# Tuning an antibody Fv against a Rheinheimera STAS domain

The target was a STAS domain-containing protein from Rheinheimera: MSVQITPKADFLVVEFGHDLTIFTVRDCYEALKKLTSMTMEKVILDLSAVNDFDSSGVQLVLWVMQHHKDKNFTLTHSENPAVSRVFQLYSLDFTSDAAAI

The starting Fv had a heavy chain (HC) and a light chain (LC), each numbered sequentially: VH: EVQLQESGPSLVKPSQTLSLTCSVTGDPVKNGDWSWIRKFPGNKLEYMGYIEILGETYYHPSLKSRISITRDTSKNQYYLQLNSVTTEDTATYYCASENGGVWGAGTTVTVSS VL: DIVLTQSPATLSVTPGDSVSLSCRASQSIDEDLHWYQQKSHESPRLLIKYASQRLSGIPSRFSGSGSGTDFTLSINSVETEDFGMYFCQQVKELPYTFGGGTKLEIK

Here is the predicted structure of the unmutated complex.
């Protein structure tokens, strides 16, 4: 499963699978368009399981936040070098962590 | 704050190609899904199509043979090209985010000899 | 194509009145309907997405309801800035389509 959206009491959890790349990004895009109809404002983007992460994956993460400006996103990727290394390459800084859950 | 602004000619002759530019500020065009919509005289709105982040386009079937939507990420712009126009293409043209959340001010294009 | 029929075509009211605008779809579109306002010389503004979800910054006097084929935009206590055109749009399937509009005007 490339991505899974799980409702909680007052937030949504978006769990990405091991690959967030050009080969999976279409499936992720189609699944995440469903966020537009969901009413919860808080969304956790969980990148902790991602092992393979390329520029298409970065584009998708940026798109989901840009497309859903009515929502508050928190990214959980602490201690995941596969994700942190790529974010550094693109000069992206996401300092929020799982504490927002 | 995201802002959209249409630019292009206000008058185009029949059989020519209508070319419009949407300039996007506030967000990178590469990270969004972007639409063109037009409003005919008489307040009829038509969704012309959009371009999404992976580069695929979706066009209204009645326009598919003559419409093109493209983007230039380095200029932060996206474009409408409508070939072989007739007077029936006279309308106000809007660029907008695909989810309808942000619209440009609109530009009126008249197709006339 | 999914046809959206808006009624009435024109609605004349006095500020302070409460009104309901109708949008009917030619087939079920679930809740996949948006409402827009367009004032004179302005671009459309999205008011309600997915039938009932009011956007941030839209006054609470606006509310949307319905599902399937019958949808309603309600304005409780119309204010002078509310006069203009109102359009519904279905986003269930491509091509997305708009209703013909309802003009809300001062009586």

Every structure and outcome here came from computational prediction, and none was confirmed by experiment.

## HC CDR1 and its partners in the LC

In the first trial, the prediction for HC P28G + HC D33G + LC Y96F was strongly affinity-reducing. HC D33 had hydrogen-bonded to target Y29 and W63 and packed against both, HC P28 had made a backbone hydrogen bond to target Q66, and LC Y96 had only grazed target K33. The variant could not be placed reliably, so the loss of the aspartate was a plausible but unproven cause. The starting design remained the parent sequence.

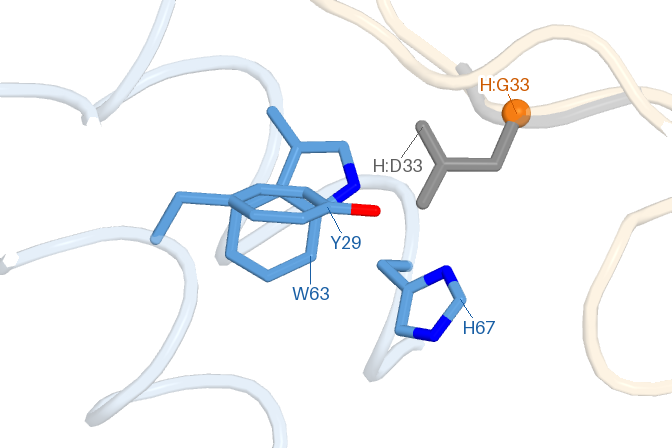
HC D33G overlaid on the parent's pose, with the old side chain gray, the new one orange, and target Y29, W63 and H67 blue. Here and below, any dashes link polar atoms that lie close in one sampled model; a bond that most other predictions lack is treated as absent in the text.

The HC P28S + HC D33L + HC Y58R + LC K49Y variant was predicted to bind far less strongly. Leucine could not supply the side-chain hydrogen bonds of HC D33, nor tyrosine the salt bridge from LC K49 to target D70. HC Y58 had made no stable contact. With no trustworthy pose, these effects could not be separated.

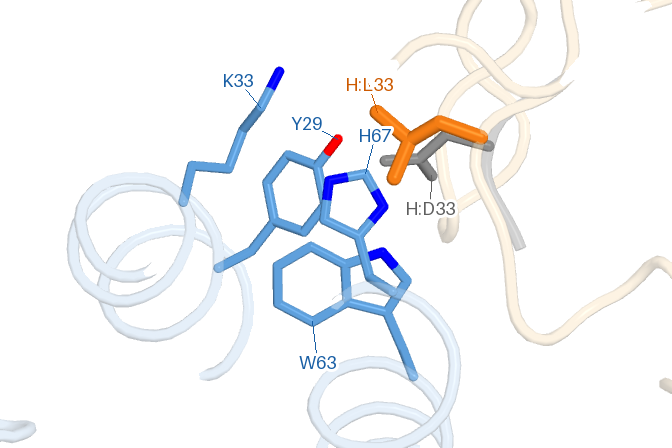
HC D33L overlaid on the parent's pose, near target Y29, K33, W63 and H67.

## HC CDR2 and the surrounding rim

Next came HC I53F, which raised the predicted affinity. Isoleucine had nestled against target Y29, Q59, L60 and W63, with a backbone hydrogen bond to Q59, and phenylalanine kept all of this. Its broader ring probably suited the aromatic, largely nonpolar patch better. Next door, HC E52 gained packing against target Y29, though it also approached the like charge of target E30. This variant became the parent sequence.

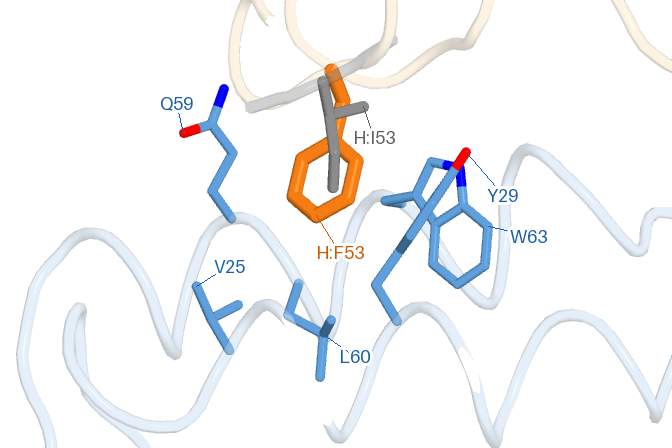
HC I53F among target V25, Y29, Q59, L60 and W63.

HC K30I + HC E56D + HC G101D + LC D32E was modelled as affinity-reducing. HC I30 preserved the backbone hydrogen bond to target Q59, and HC D56 turned a glancing contact with target R26 into a salt bridge. HC D101 only brushed target H67, while LC position 32 had no stable contact either way. These contacts did not explain the decline, but they showed that a new salt bridge need not improve a design.

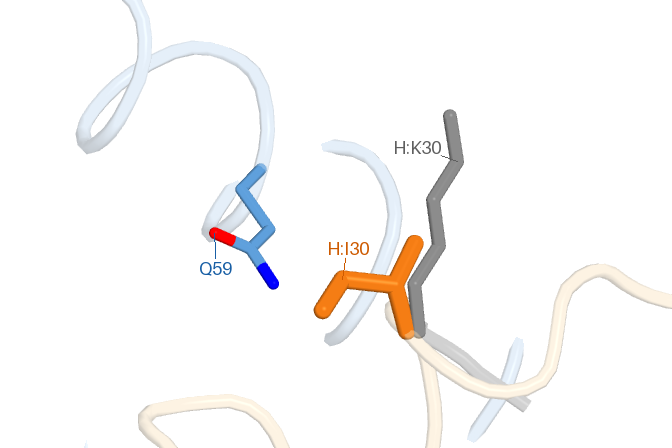
HC K30I beside target Q59.

The HC L54Y + HC N99R + LC K49H + LC Y50F variant was expected to bind less strongly. HC R99 kept the asparagine's contacts with target H67, reached target T36 and formed a salt bridge with target D70. LC F50 still lay against target T36 and S37. However, HC Y54 lost the leucine's packing against target V25 and R26, and LC H49 lost the lysine's bonds to target T36 and D70. Those losses may have outweighed what the arginine added.

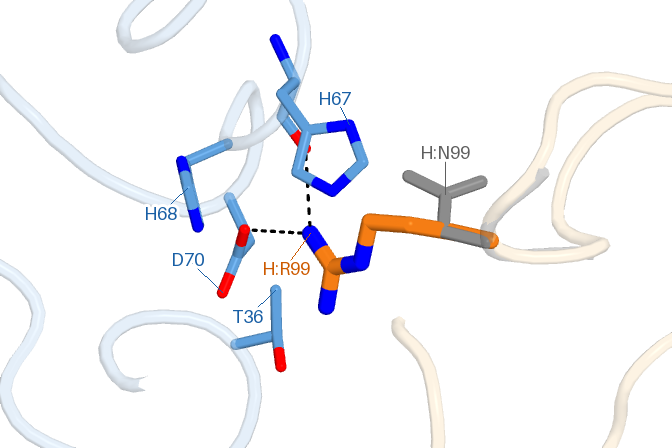
HC N99R with target T36, H67, H68 and D70.

## Around the target's Q59–H67 helix

With HC G32Q, computed affinity fell far below that of the parent sequence. Glycine had made only light contact with target W63 and Q66, whereas glutamine hydrogen-bonded to target H67 and the Q66 backbone. Yet the salt bridge from HC D27 to target K69 disappeared, as did the backbone hydrogen bonds from HC P28 to target Q66 and from HC F53 to target Q59. Making room for a side chain probably pushed the surrounding loops out of position.

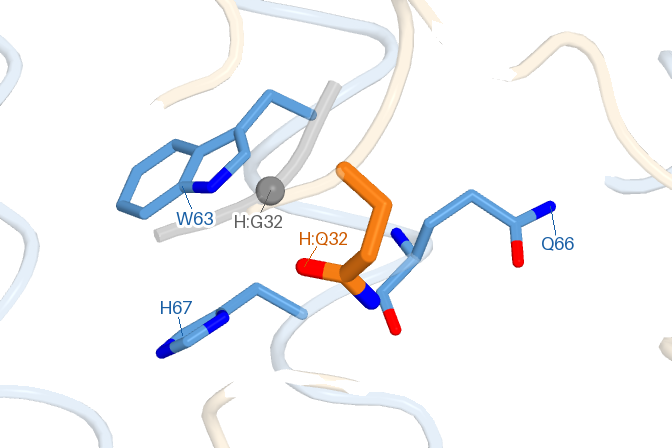
HC G32Q beside target W63, Q66 and H67.

For HC F53Y + HC E98S + LC Y50K, the predicted effect was a large loss of affinity. Serine removed the charge that had paired HC E98 with target K33, lysine replaced a ring that had rested on target T36 and S37, and tyrosine added a hydroxyl at the aromatic patch. No dependable pose emerged, so no single substitution could be blamed.

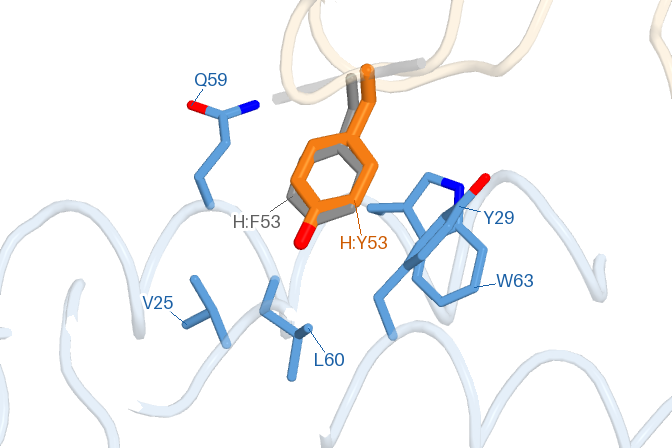
HC F53Y with target V25, Y29, Q59, L60 and W63.

The HC P28D + HC N31L + HC G101D variant was predicted to bind more strongly and became the parent sequence. HC N31 had packed only against target L62, while leucine also reached target Q59 and made a backbone hydrogen bond to target Q66. HC D28 kept its own backbone bond to Q66, and HC D101 found no stable partner. Elsewhere, HC L54 gained packing against target Y29, although the backbone bonds to target Q59 and the packing of HC D33 against target W63 were lost. Better nonpolar coverage by HC L31 was a likely contributor, but it was not tested alone.

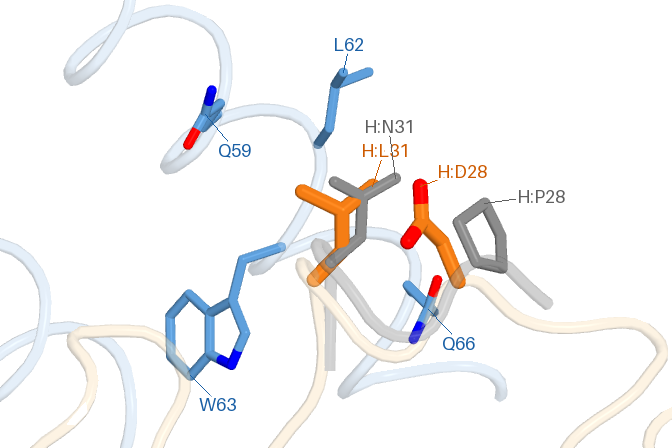
HC N31L and HC P28D along target Q59, L62, W63 and Q66.

Combining HC L31N + HC D33Y + HC E52V + LC K49P sharply lowered the modelled affinity. Besides undoing the new leucine, it put a bulky ring in place of HC D33 and removed the charges that had paired HC E52 with target R26 and LC K49 with target D70. The binding mode became uncertain, and any of these changes could have contributed.

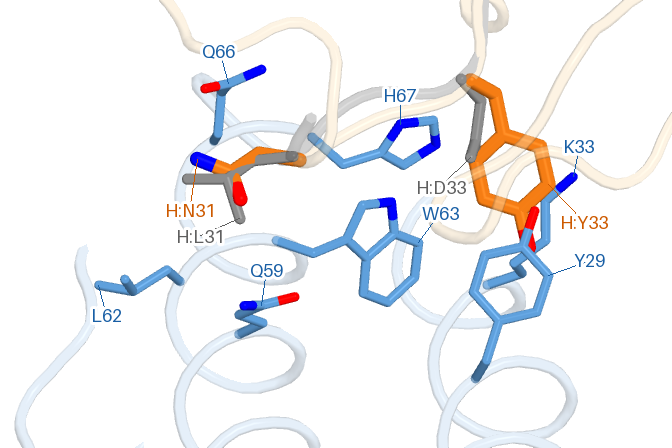
HC D33Y and HC L31N overlaid on the parent's pose, with target Y29, K33, Q59, L62, W63, Q66 and H67.

## The two CDR2 loops and HC CDR3

LC Y50M came out as roughly affinity-neutral in the prediction and was not kept. Methionine lay against target T36 and S37 just as tyrosine had, suggesting that this spot needed a surface to pack with more than a ring or a hydroxyl.

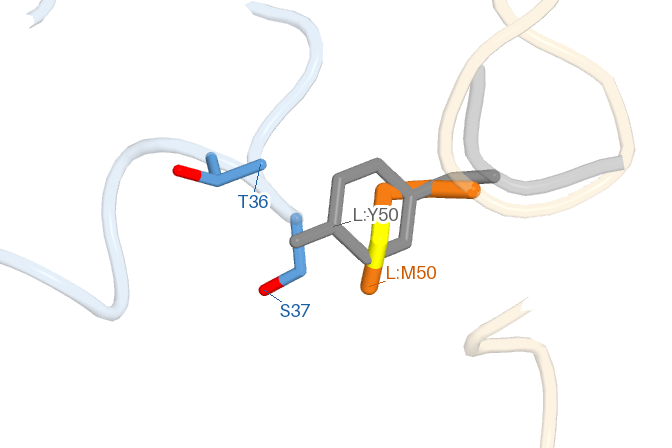
LC Y50M against target T36 and S37.

The HC E52D variant was expected to bind about as strongly as the parent sequence, which stayed unchanged. The shorter acid retained the salt bridge to target R26 and avoided target E30, but gave up packing against target Y29. The backbone bonds to target Q59 returned, while HC L54 lost its packing against target R26 and Y29. The gains and losses apparently cancelled.

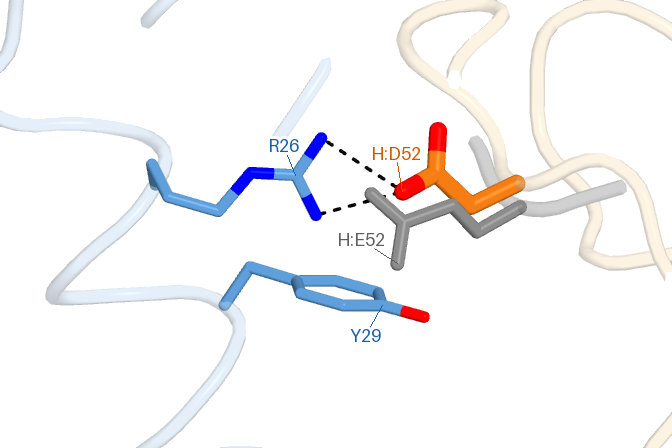
HC E52D near target R26 and Y29.

Then came HC F53Y + HC D101Y + LC D32E + LC Y50M, which raised the computed affinity and was carried forward. Where HC D101 had lacked a stable contact, tyrosine packed against target K69 and D70 and hydrogen-bonded to D70. HC Y53 and LC M50 kept their predecessors' packing partners, and LC E32 remained unengaged. Meanwhile, HC L54 lost its contact with target V25, and LC K49 came near the like charge of target K71. Since LC Y50M alone had been neutral, the new grip on the target loop seemed the best explanation, though the trial did not isolate it.

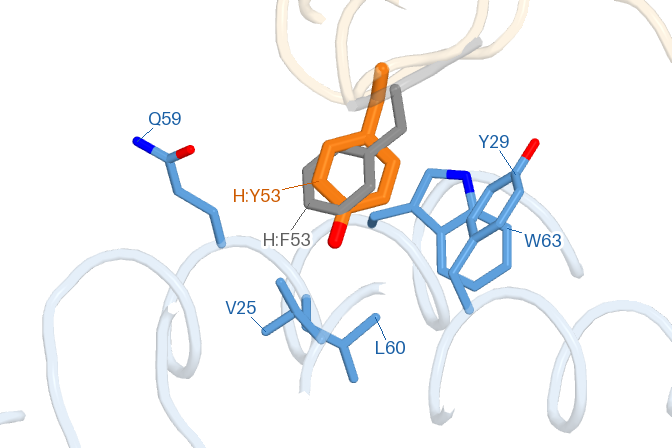
HC F53Y among target V25, Y29, Q59, L60 and W63.

The prediction for HC D28L + HC E52N + HC L54V was affinity-reducing. Neutral HC N52 lost the salt bridge to target R26, and the shorter HC V54 no longer packed against target R26 and Y29. HC E56 picked up a bridge to R26 and HC L28 reached target I101, but HC L31 lost its backbone bond to target Q66. Set beside the tolerated HC E52D, this hinted that charge mattered more than length at that position.

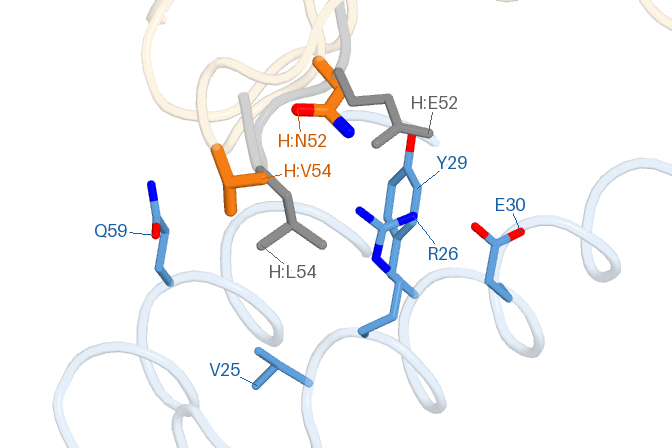
HC E52N and HC L54V with target V25, R26, Y29, E30 and Q59.

The HC D28S + HC E56T + HC Y101D + LC K49S variant was predicted to bind less strongly. HC S28 kept the backbone bond to target Q66, and HC T56 gained a hydrogen bond to target R26. However, neither HC D101 nor LC S49 held on to the target, so target D70 lost both the tyrosine and the lysine as partners. The LC's hydrogen bonds to the backbone of target T36 and S37 also went. Releasing this edge of the interface probably drove the decline.

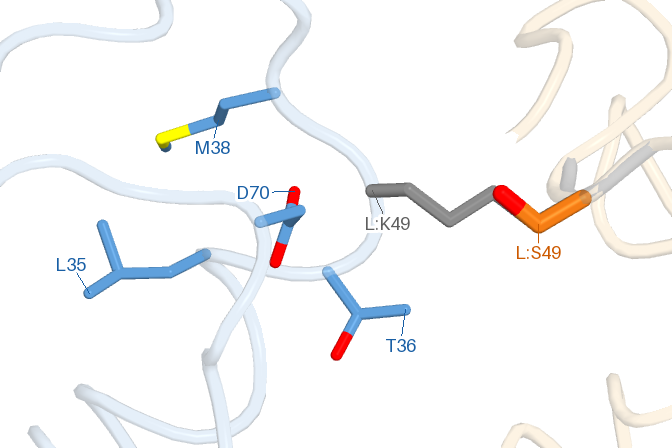
LC K49S near target L35, T36, M38 and D70.

## The core around target Y29 and W63

On its own, HC D33L greatly lowered the predicted affinity and left no reliable pose. Aspartate had hydrogen-bonded to target Y29 and W63 while packing against Y29 and H67. Leucine has a similar branched shape but cannot accept hydrogen bonds from a tyrosine hydroxyl or a tryptophan NH. This single substitution gave the clearest evidence that the site needed a polar partner despite its aromatic surroundings.

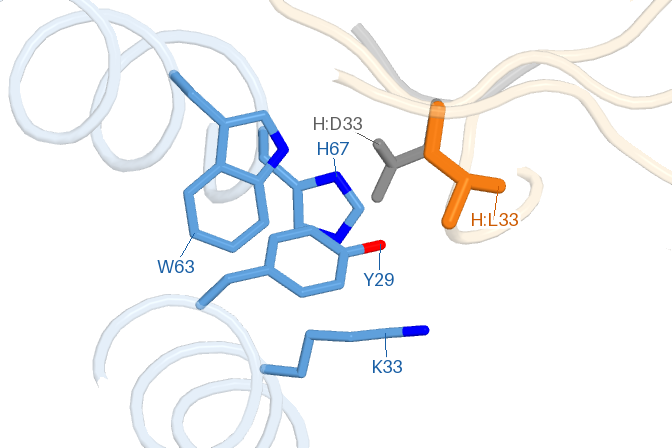
HC D33L overlaid on the parent's pose, facing target Y29, K33, W63 and H67.

HC D27N + HC E52Y + HC Y53A + HC Y101R was modelled as strongly affinity-reducing. It removed the acids that had paired with target K69 and R26, cut the ring on the aromatic patch down to a methyl group, and replaced the tyrosine on target K69 and D70. The complex could not be modelled with confidence, which left each substitution's share unknown.

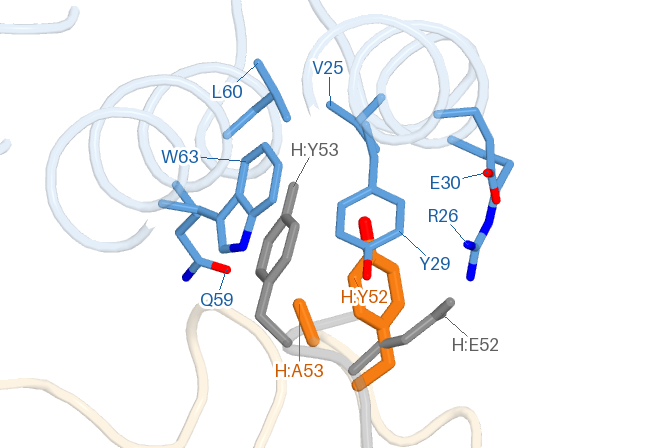
HC E52Y and HC Y53A overlaid on the parent's pose, with target V25, R26, Y29, E30, Q59, L60 and W63.

The HC D28S + HC L31V + HC L54H variant was expected to bind much less strongly. HC V31 touched target L62 and Q66 but lacked the leucine's packing against Q59 and its backbone bond to Q66. HC H54 traded packing against target R26 for a hydrogen bond, and HC S28 kept its backbone contact. The unchanged HC Y101 also lost its packing against target K69 and D70, suggesting that the disturbance had spread across the interface.

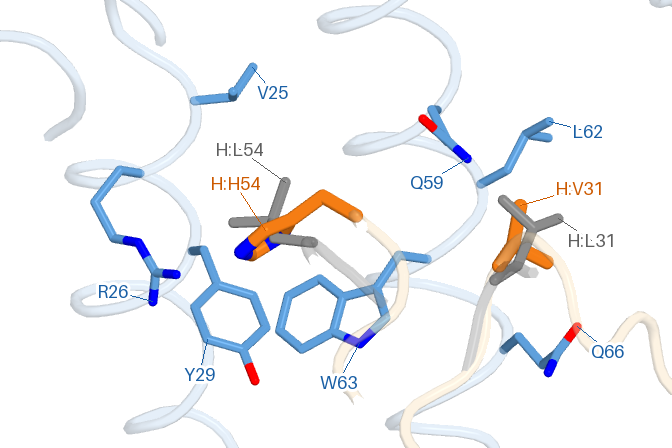
HC L31V and HC L54H with target V25, R26, Y29, Q59, L62, W63 and Q66.

With HC G32N + HC Y53W + HC L54V, computed affinity dropped steeply. HC W53 kept the tyrosine's partners and added target V25, and HC N32 hydrogen-bonded to target H67, but HC V54 merely grazed target R26 where leucine had packed against R26 and Y29. The contacts alone did not account for so large a drop. Crowding at HC position 32 would fit the earlier glutamine result, although the tryptophan and valine could also have contributed.

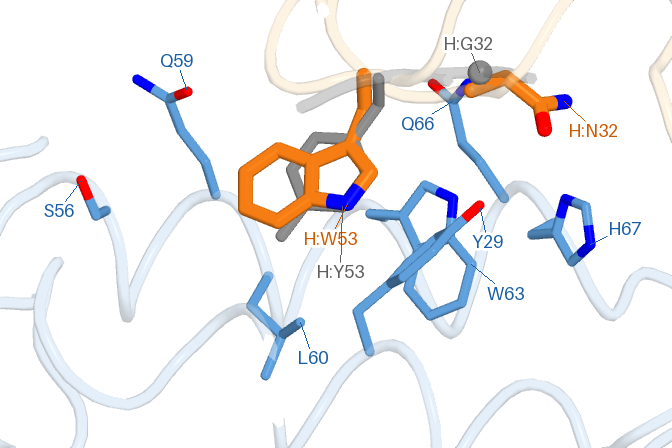
HC Y53W and HC G32N with target Y29, S56, Q59, L60, W63, Q66 and H67.

## The whole interface

The best design came from the twelfth trial and differed from the start by HC P28D + HC N31L + HC I53Y + HC G101Y + LC D32E + LC Y50M. It was predicted to bind far more strongly than the starting Fv, with a confidently modelled interface.

Its sequence was: VH: EVQLQESGPSLVKPSQTLSLTCSVTGDDVKLGDWSWIRKFPGNKLEYMGYIEYLGETYYHPSLKSRISITRDTSKNQYYLQLNSVTTEDTATYYCASENGYVWGAGTTVTVSS VL: DIVLTQSPATLSVTPGDSVSLSCRASQSIDEELHWYQQKSHESPRLLIKMASQRLSGIPSRFSGSGSGTDFTLSINSVETEDFGMYFCQQVKELPYTFGGGTKLEIK

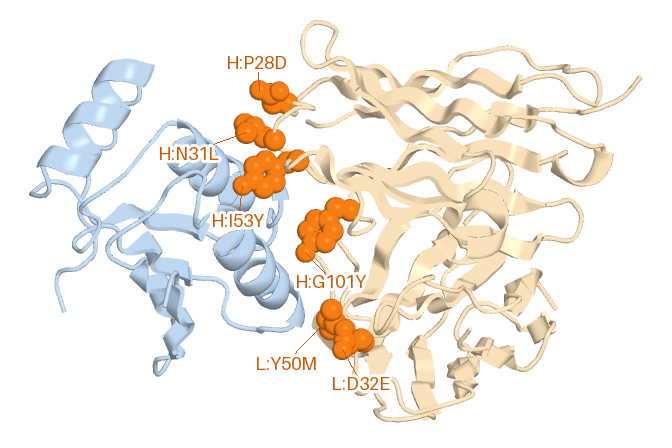
The final complex, with the target pale blue, the binder pale orange and the side chains that differ from the start as orange spheres.

At the core, the predictions favored phenylalanine or tyrosine at HC 53, against target Y29, Q59, L60 and W63. They also favored aspartate at HC 33, to hydrogen-bond with target Y29 and W63, and glycine at HC 32. Single substitutions supported the importance of all three positions.

Around that core, the evidence came mostly from combined substitutions and was less certain. It favored leucines at HC 31 and HC 54, an acid of either length at HC 52 for target R26, and HC Y101 with LC K49 to hold target D70. HC D27 and HC E98 supplied acids for target K69 and K33, while either tyrosine or methionine served at LC 50.

The predictions argued against adding a side chain at HC 32, making HC 33 nonpolar, shortening the leucines or removing the established salt bridges. Extra polar contacts were a poor guide to improvement when they came at the cost of existing ones.